A minibinder against a Spirosoma response regulatory domain

A helical tyrosine beside an exposed strand edge is the most distinctive residue of this site on the target, a response regulatory domain-containing protein from Spirosoma. The starting design was a 76-residue minibinder. Every structure here was computed rather than measured, as was every verdict on whether a mutation strengthened, weakened or preserved binding.

Target: MKPIQGQLHLTTNFNNAKLLVIESNNSHWELIQQALKSSLHEVTCQHAATAEEALRLINQWTEQELGLPKLIILDLYLPHQSDGLSLLQKIKSKEPAISSIPVVIFSASGARSDIQSAYQSGASAYMIKPQDAQQWTRVFTHLRQYWWETVHLPNVNYRL

Starting binder: SLIIRVAFVFDGNGNIYAYIIDEDGNLLSEPTPYEELEEVLEIFKEFLEEFEEEGDEEDAEAAREAIAKLEKIINQ

Predicted structure:
């Protein structure tokens, strides 16, 4: 277990942190919301139900200088695998402030081909959706441990 | 030279496993479960020594990054 001495740095790492969740299934979005409230209550969460909505939000935040998300959670099936993969590729093709944002896949698929396609397109990690709703909090506890508490997240450059 | 990295998968049952991947994201290995991640860590440490010896700094940095991620997962 990591010592508590790093708590101040982790709290600073969460300041003004925005998380973008891209999920087309409303029941899954509700489970994600509950898990985030339990495991990552310090962050501001924004939802997009489609790839188009996600891109619109990213453009809006850039144009309005509202701060980009520090992490993106993306369902690979949005609702089709080609939609999620295309969105990932578009995000990673953008300017460095956007392309450097870590994208974590959160998908019901554990297929090797889906995992490979995600990493080929620049995913930072791959999380498989639990079959048991009680385990969704545990998955987001792991996310907290790796991205906010134990791993240095890339700095997101804000426009002036 | 071959830049290798580690790709983590968090399954829905609370397990963590890893693939070795190349710089293009191709999976080069079978999945390694959490209980065996020390073996993957040793592979990357051996590669790091080789890269440092040969002055391949880009490859060395990729290996250091993978080692750091593996150590954080193993030591949780």
């Amino acid at each position: 277990m990591k010592p508590i001495q790093g708590q101040l740095h982790l709290t600073t790492n969460f300041n003004n942190a925005k998380l973008l969740v891209i999920e087309s299934n409303n029941s899954h979005w509700e489970l994600i919301q509950q898990a985030l409230k339990s495991s990552l209550h310090e962050v501001t969460c924004q939802h997009a139900a489609t790839a188009e909505e996600a891109l619109r939000l990213i453009n809006q935040w850039t144009e309005q200088e509202l701060g980009l998300p520090k992490l993106i959670i993306l369902d690979l099936y949005l609702p089709h695998q080609s939609d999620g993969l295309s969105l990932l590729q578009k995000i990673k093709s953008k300017e460095p402030a956007i392309s450097s944002i870590p994208v974590v896949i959160f998908s019901a698929s554990g297929a090797r081909s889906d995992i490979q396609s995600a990493y080929q397109s620049g995913a930072s990690a791959y999380m498989i959706k639990p079959q048991d709703a009680q385990q969704w909090t545990r998955v987001f506890t792991h996310l907290r441990q790796y991205w906010w508490e134990t791993v240095h997240l890339p700095n997101v450059n804000y426009r002036l | 030279s071959l830049i290798i990295r580690v790709a983590f998968v968090f399954d829905g049952n609370g397990n963590i496993y890893a693939y070795i991947i190349d710089e293009d994201g191709n999976l080069l290995s079978e999945p390694t479960p959490y209980e065996e991640l020390e073996e993957v860590l040793e592979i990357f440490k051996e590669f790091l020594e080789e890269f440092e010896e040969e002055g391949d700094e880009e490859d060395a940095e990729a290996a250091r990054e993978a080692i750091a991620k593996l150590e954080k997962i193993i030591n949780q």

The binder's first strand paired with the target's through backbone hydrogen bonds, from Phe8, Phe10 and the following Gly12 to target Tyr126 and Ile128. On one side, binder Ala7 lay against that helical tyrosine, Tyr119, Val9 met target Ile115, and a binder loop reached target Arg112, Gln116 and Gln120. On the other, Phe10 and the binder's second helix met target Tyr146. Each variant was compared with its parent, the best design up to that point.

Versus the parent, the Tyr19Glu and Asp24Tyr variant was predicted to be the weaker binder. Tyr19, on the binder's second strand, had rested on target Ile115; the glutamate instead formed a salt bridge with Arg112 and a hydrogen bond to Tyr119. Loop position 24 stayed peripheral. The pose shifted, bringing binder Ile4 to target Val156 but taking Val9 off Ile115 and Tyr126. The new contacts apparently did not repay the lost hydrophobic packing, though neither mutation was tested alone.

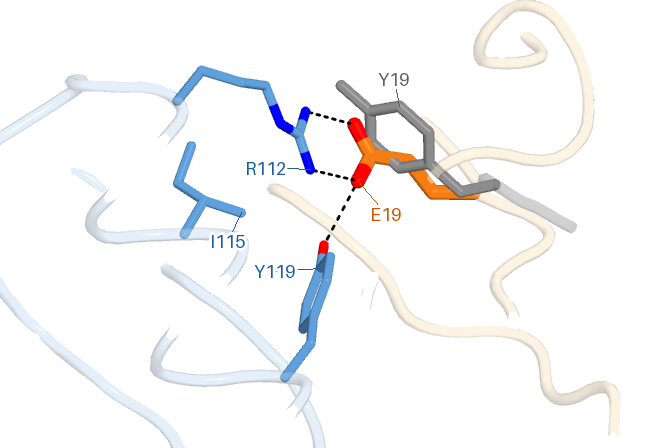
Tyr19Glu near target Arg112, Ile115 and Tyr119, with the old binder laid onto the new pose, the old side chain gray, the new one orange and target residues blue. Each close-up shows one of several predicted models, with close polar atoms joined by dashes; the text counts only contacts that most of the models share.

Next came Asp11Leu with Asn26Ser: variant and parent were predicted to bind about the same. On the first strand, Leu11 packed against target Ile128, which the aspartate had only grazed, and Ser26 preserved the loop's hydrogen bond to target Gln120. Binder Lys72 lost its hydrogen bond to the backbone of target Thr150, so small gains and losses may have cancelled.

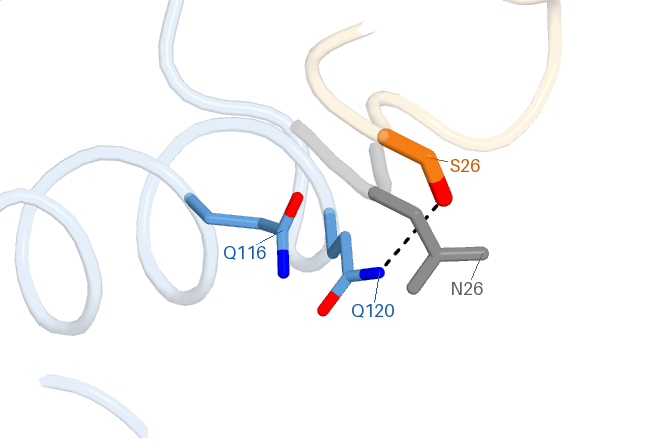
Asn26Ser with target Gln116 and Gln120.

With Ala7Trp and Ile73Gly built in, the binder was expected to be a far looser partner, and it could not be placed reliably on the target. Ala7 had sat against target Tyr119, where a tryptophan may not fit. Ile73 had leaned on target Tyr146, and glycine both removes that side chain and tends to destabilize a helix. Either could have been responsible.

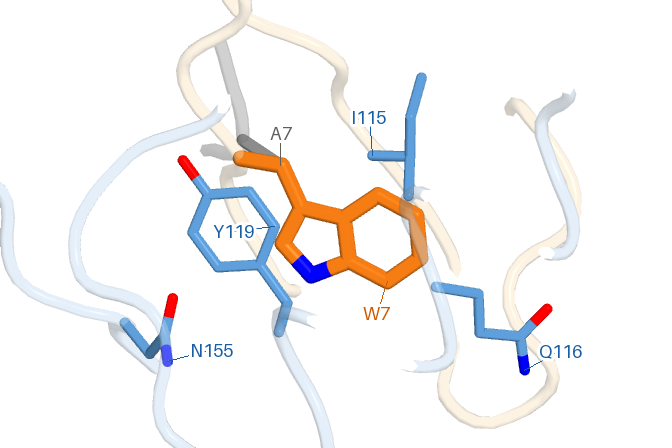
Ala7Trp with target Ile115, Gln116, Tyr119 and Asn155.

Versus the parent, Phe8Trp with Phe10Ser was computed to bind far worse. Both positions kept their backbone hydrogen bonds, and Trp8 reached target Leu153. However, Phe10 had nestled among target Met127, His142, Tyr146 and Trp147, and the serine retained only Met127. The pose shifted and binder Lys72 left target Thr150. Emptying this largely aromatic pocket was a plausible cause, although the tryptophan may have contributed.

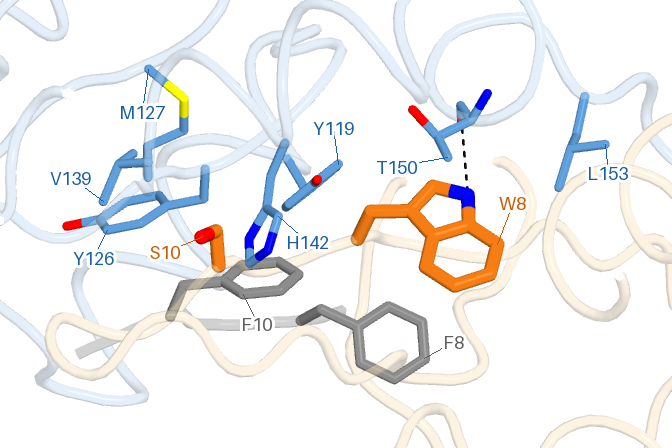
Phe10Ser and Phe8Trp with target Tyr119, Tyr126, Met127, His142 and nearby residues.

The Ile4Leu variant was predicted to be a stronger binder than the parent, and it became the new parent. Neither side chain at this first-strand position made lasting contact with the target, so the contacts did not explain the gain. An effect on the binder's own packing was one possibility.

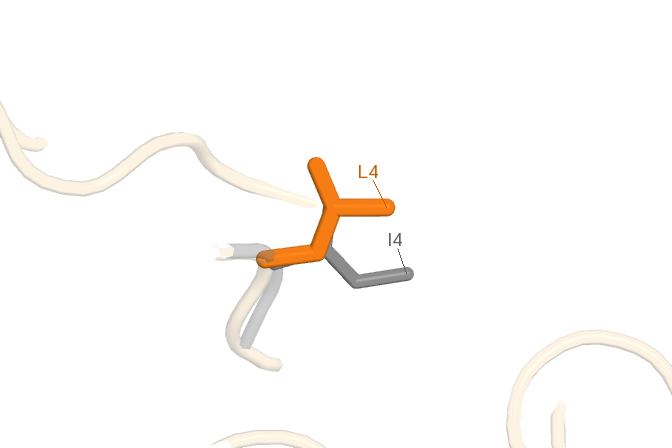
Ile4Leu, with no target residue close enough to be drawn.

Then came Lys69Ile: in the model, the variant bound more weakly than the parent. Lys69, on the second helix, had only brushed target Tyr146. The isoleucine packed against target Thr150, and binder Lys72 gained a salt bridge with target Glu149. These added contacts did not account for the decline, though a side chain branched at its beta carbon may have sat poorly in the helix.

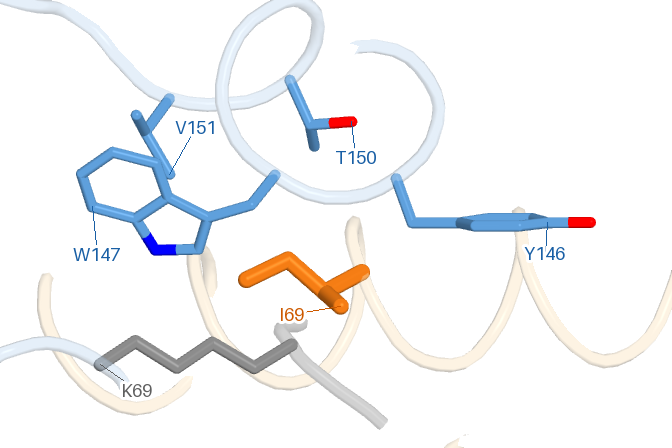
Lys69Ile with target Tyr146, Trp147, Thr150 and Val151.

Given Lys69Leu instead, the target was expected to find the binder an essentially unchanged partner, and the parent was kept. Leucine reached target Thr150 just as isoleucine had. Like lysine, it suits a helix better than isoleucine does, which could explain the difference. The hydrophobic contact itself brought no evident benefit.

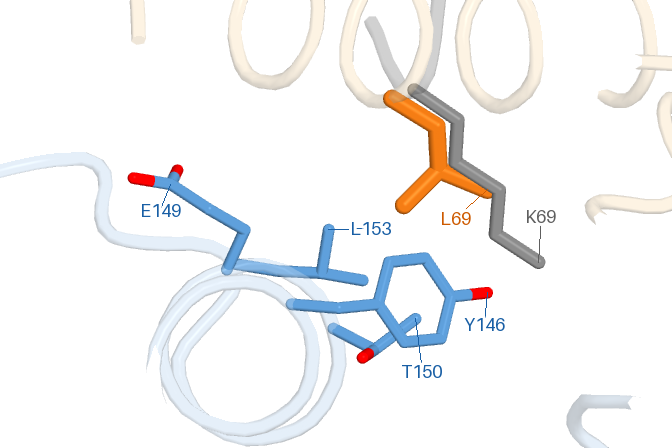
Lys69Leu with target Tyr146, Glu149, Thr150 and Leu153.

Versus the parent, Ile21Phe with Asn26Ser was predicted to bind far worse, and no dependable pose emerged. Ile21, on the second strand, had lain against target Tyr119, while Asn26 had hydrogen-bonded to target Gln120. Because Ser26 had been tolerated in an earlier pair, suspicion fell on the phenylalanine, whose ring may have been the wrong shape for the space beside Tyr119.

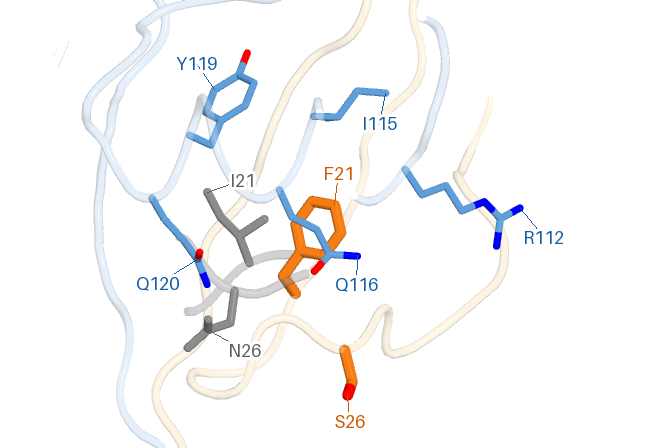
Ile21Phe and Asn26Ser with target Arg112, Ile115, Gln116, Tyr119 and Gln120.

The Gly25Ser and Glu30Ile variant was computed to be a much weaker binder than the parent. Gly25 had only skimmed the target helix, whereas serine packed against Tyr119 and Gln120 and hydrogen-bonded to the Tyr119 backbone. Position 30 stayed at the fringe of target Arg112. The contacts alone did not explain the loss. The loop may have needed glycine's backbone freedom, or the negative charge near the arginine may have mattered.

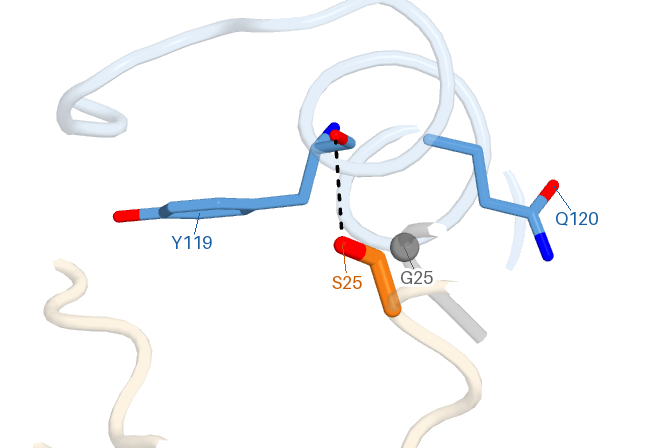
Gly25Ser with target Tyr119 and Gln120.

Next were Ala7Lys and Val9Lys: the variant was predicted to bind far more weakly than the parent, with its position on the target left uncertain. Ala7 had faced target Tyr119, and Val9 the hydrophobic patch of Ile115, Tyr126 and Ile128. Burying long, charged side chains there would probably be costly, since they would give up water with no obvious acidic partner in return.

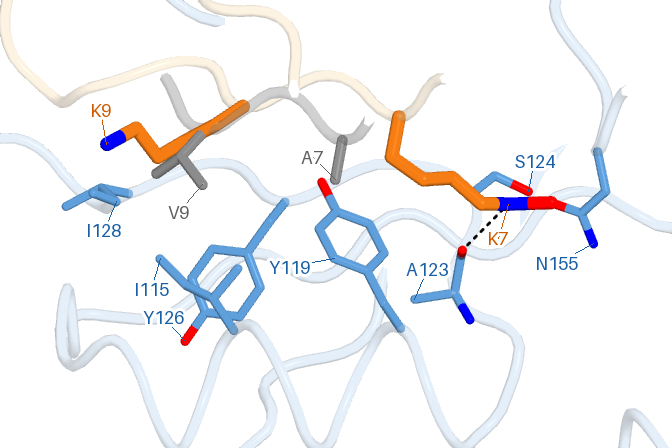
Val9Lys and Ala7Lys with target Ile115, Tyr119, Tyr126, Ile128 and nearby residues.

With Phe8Val introduced, the binder was modelled as a looser partner. Valine kept the backbone hydrogen bonds to target Tyr119 and Tyr126, but binder Ile73 lost its contact with target Tyr146. This suggested that the phenylalanine ring worked indirectly, perhaps filling the binder's core and holding the second helix in place.

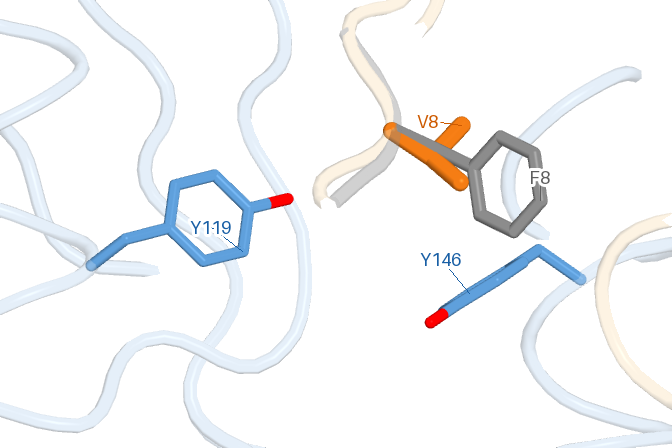
Phe8Val with target Tyr119 and Tyr146.

Versus the parent, Ala7Thr with Glu30Ser was expected to bind far worse. Thr7 still lay against target Tyr119 and added a hydrogen bond to it, and binder Leu27 reached target Ile115. Yet the backbone bond between binder Phe8 and target Tyr126 disappeared, as though the larger residue had pried the strands apart. Ser30 stayed marginal to target Arg112 but lacked the glutamate's charge, another possible cost.

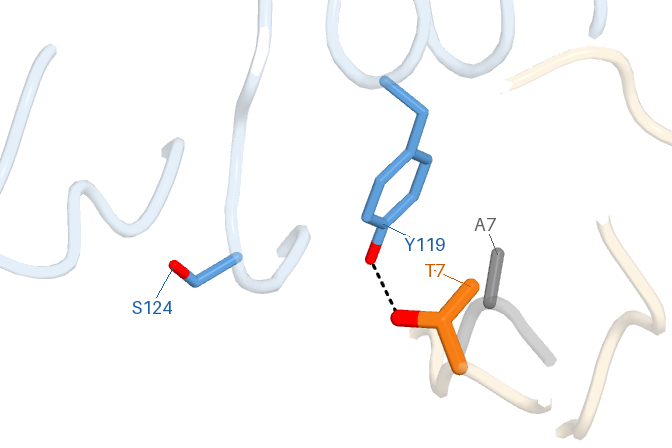
Ala7Thr with target Tyr119 and Ser124.

The Leu2Ser and Ala7Ser variant was predicted to be a far weaker binder than the parent. Position 2 had no persistent target contact before or after, and Ser7 met target Tyr119 as alanine had, so the contacts offered no explanation. A hydroxyl may be unwelcome in that snug spot, which would also fit the threonine result, but the mutation at position 2 could not be excluded.

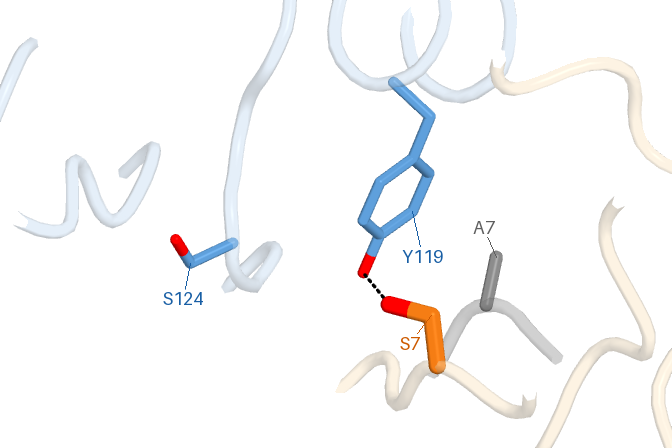
Ala7Ser with target Tyr119 and Ser124.

Then came Ile21Leu with Glu30Arg: the variant's computed binding was far weaker than the parent's. Leucine largely lost the packing that isoleucine had made against target Tyr119, and Arg30 put a positive charge near target Arg112. Binder Gln76 gained contact with target Tyr146, to no apparent avail. Poorer fit and charge repulsion were both plausible and could not be separated.

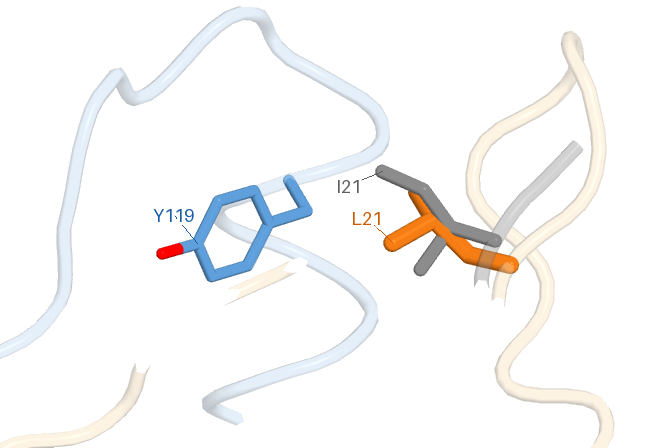
Ile21Leu with target Tyr119.

Carrying Asn26Leu and Ser29Thr, the binder was expected to be about as tight a partner as before, and the parent stayed. Leu26 gave up the hydrogen bond to target Gln120, while binder Leu27 gained packing against target Ile115. Thr29 retained the backbone-mediated bond to target Arg112. The Gln120 bond therefore seemed dispensable, or at least replaceable.

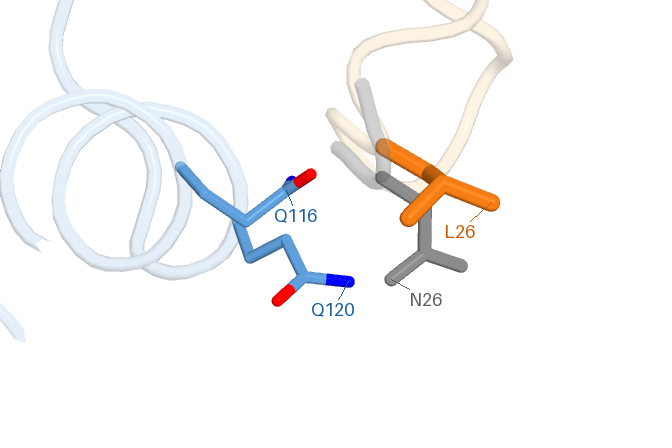
Asn26Leu with target Gln116 and Gln120.

Versus the parent, Val9Ala was predicted to bind far worse. Valine had fitted among target Ile115, Tyr126 and Ile128, whereas alanine scarcely reached Tyr126. New contacts from binder Gly14 to target His142 and from Ile16 to target Tyr146 did not compensate. This lone mutation showed the valine's importance, most likely because its branched, nonpolar side chain both fills the patch and favors a strand.

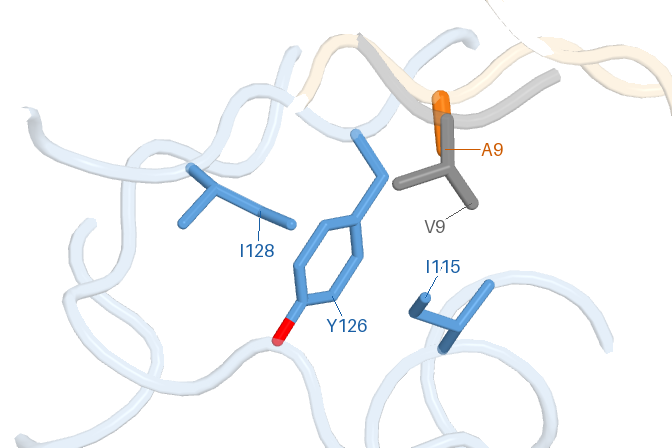
Val9Ala with target Ile115, Tyr126 and Ile128.

The Leu2Pro and Asp59Ala variant was computed to be the stronger binder, and it replaced the parent. Neither position, one near the amino terminus and the other in the second helix, engaged the target consistently before or after, so the contacts left the gain unexplained. Proline can stiffen a chain end and alanine favors helices more than aspartate does, so either might have steadied the fold.

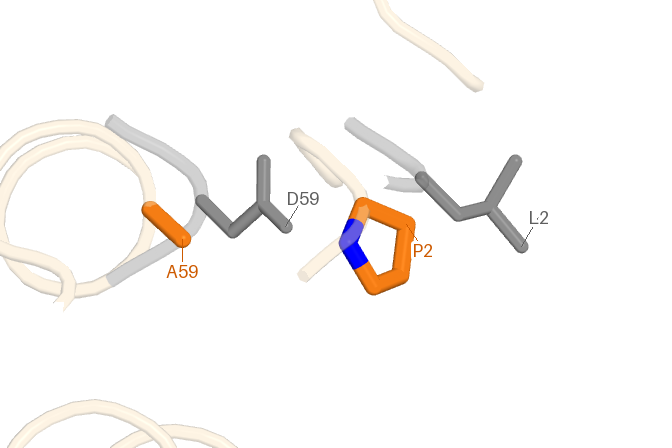
Leu2Pro and Asp59Ala, with no target residue close enough to be drawn.

Next came Gly25Tyr with Ser29Trp: the variant was predicted to bind far more weakly than its parent. Tyr25 packed against target Tyr119 and Gln120, and Trp29 kept the backbone-mediated bond to Arg112. However, binder Asn26 lost its hydrogen bond to target Gln120, and the Leu27 backbone lost its bond to target Gln116. One or both bulky residues may have distorted the loop, and as with Ser25, more contact at position 25 came with a poorer result.

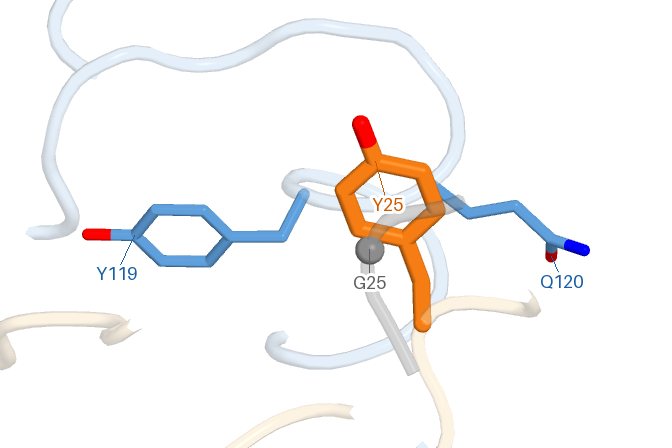
Gly25Tyr with target Tyr119 and Gln120.

The best design overall carried Leu2Pro, Ile4Leu and Asp59Ala, and was predicted to bind far better than the start.

Final binder: SPILRVAFVFDGNGNIYAYIIDEDGNLLSEPTPYEELEEVLEIFKEFLEEFEEEGDEEAAEAAREAIAKLEKIINQ

Its confidently modelled interface retained the strand pairing at Phe8 and Phe10 and the central hydrophobic packing. Binder Glu30 formed a salt bridge with target Arg112, and binder Gln76 hydrogen-bonded to target Gln145. None of the retained mutations made steady contact with the target.

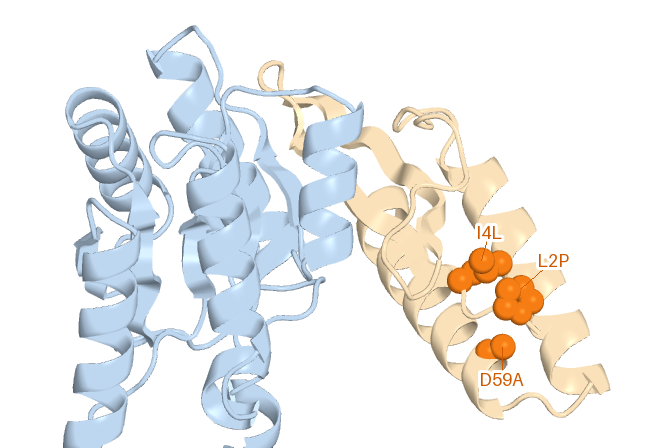
The final complex, with the target pale blue, the binder pale orange and the side chains that differ from the start as orange spheres.

Taken together, the predictions favored a binder strand paired with target Tyr126 and Ile128, with a branched hydrophobic side chain at position 9 covering Ile115 and an aromatic one at position 10 against Met127, His142 and Tyr146. They also favored phenylalanine at position 8, perhaps to support Ile73 against target Tyr146. Around target Tyr119 they favored the small, nonpolar Ala7, Ile21 and the flexible Gly25, and near Ile115 and Arg112 they favored Tyr19 and the acidic Glu30. The evidence for these latter positions, and for position 10, came only from paired mutations.

Binder positions 11, 26 and 69 looked more forgiving, apart from isoleucine at 69. The predictions argued against shrinking the central hydrophobic side chains, placing charge among them, crowding target Tyr119, or taking an added contact as proof of progress. They favored preserving this interface and seeking gains in the scaffold behind it.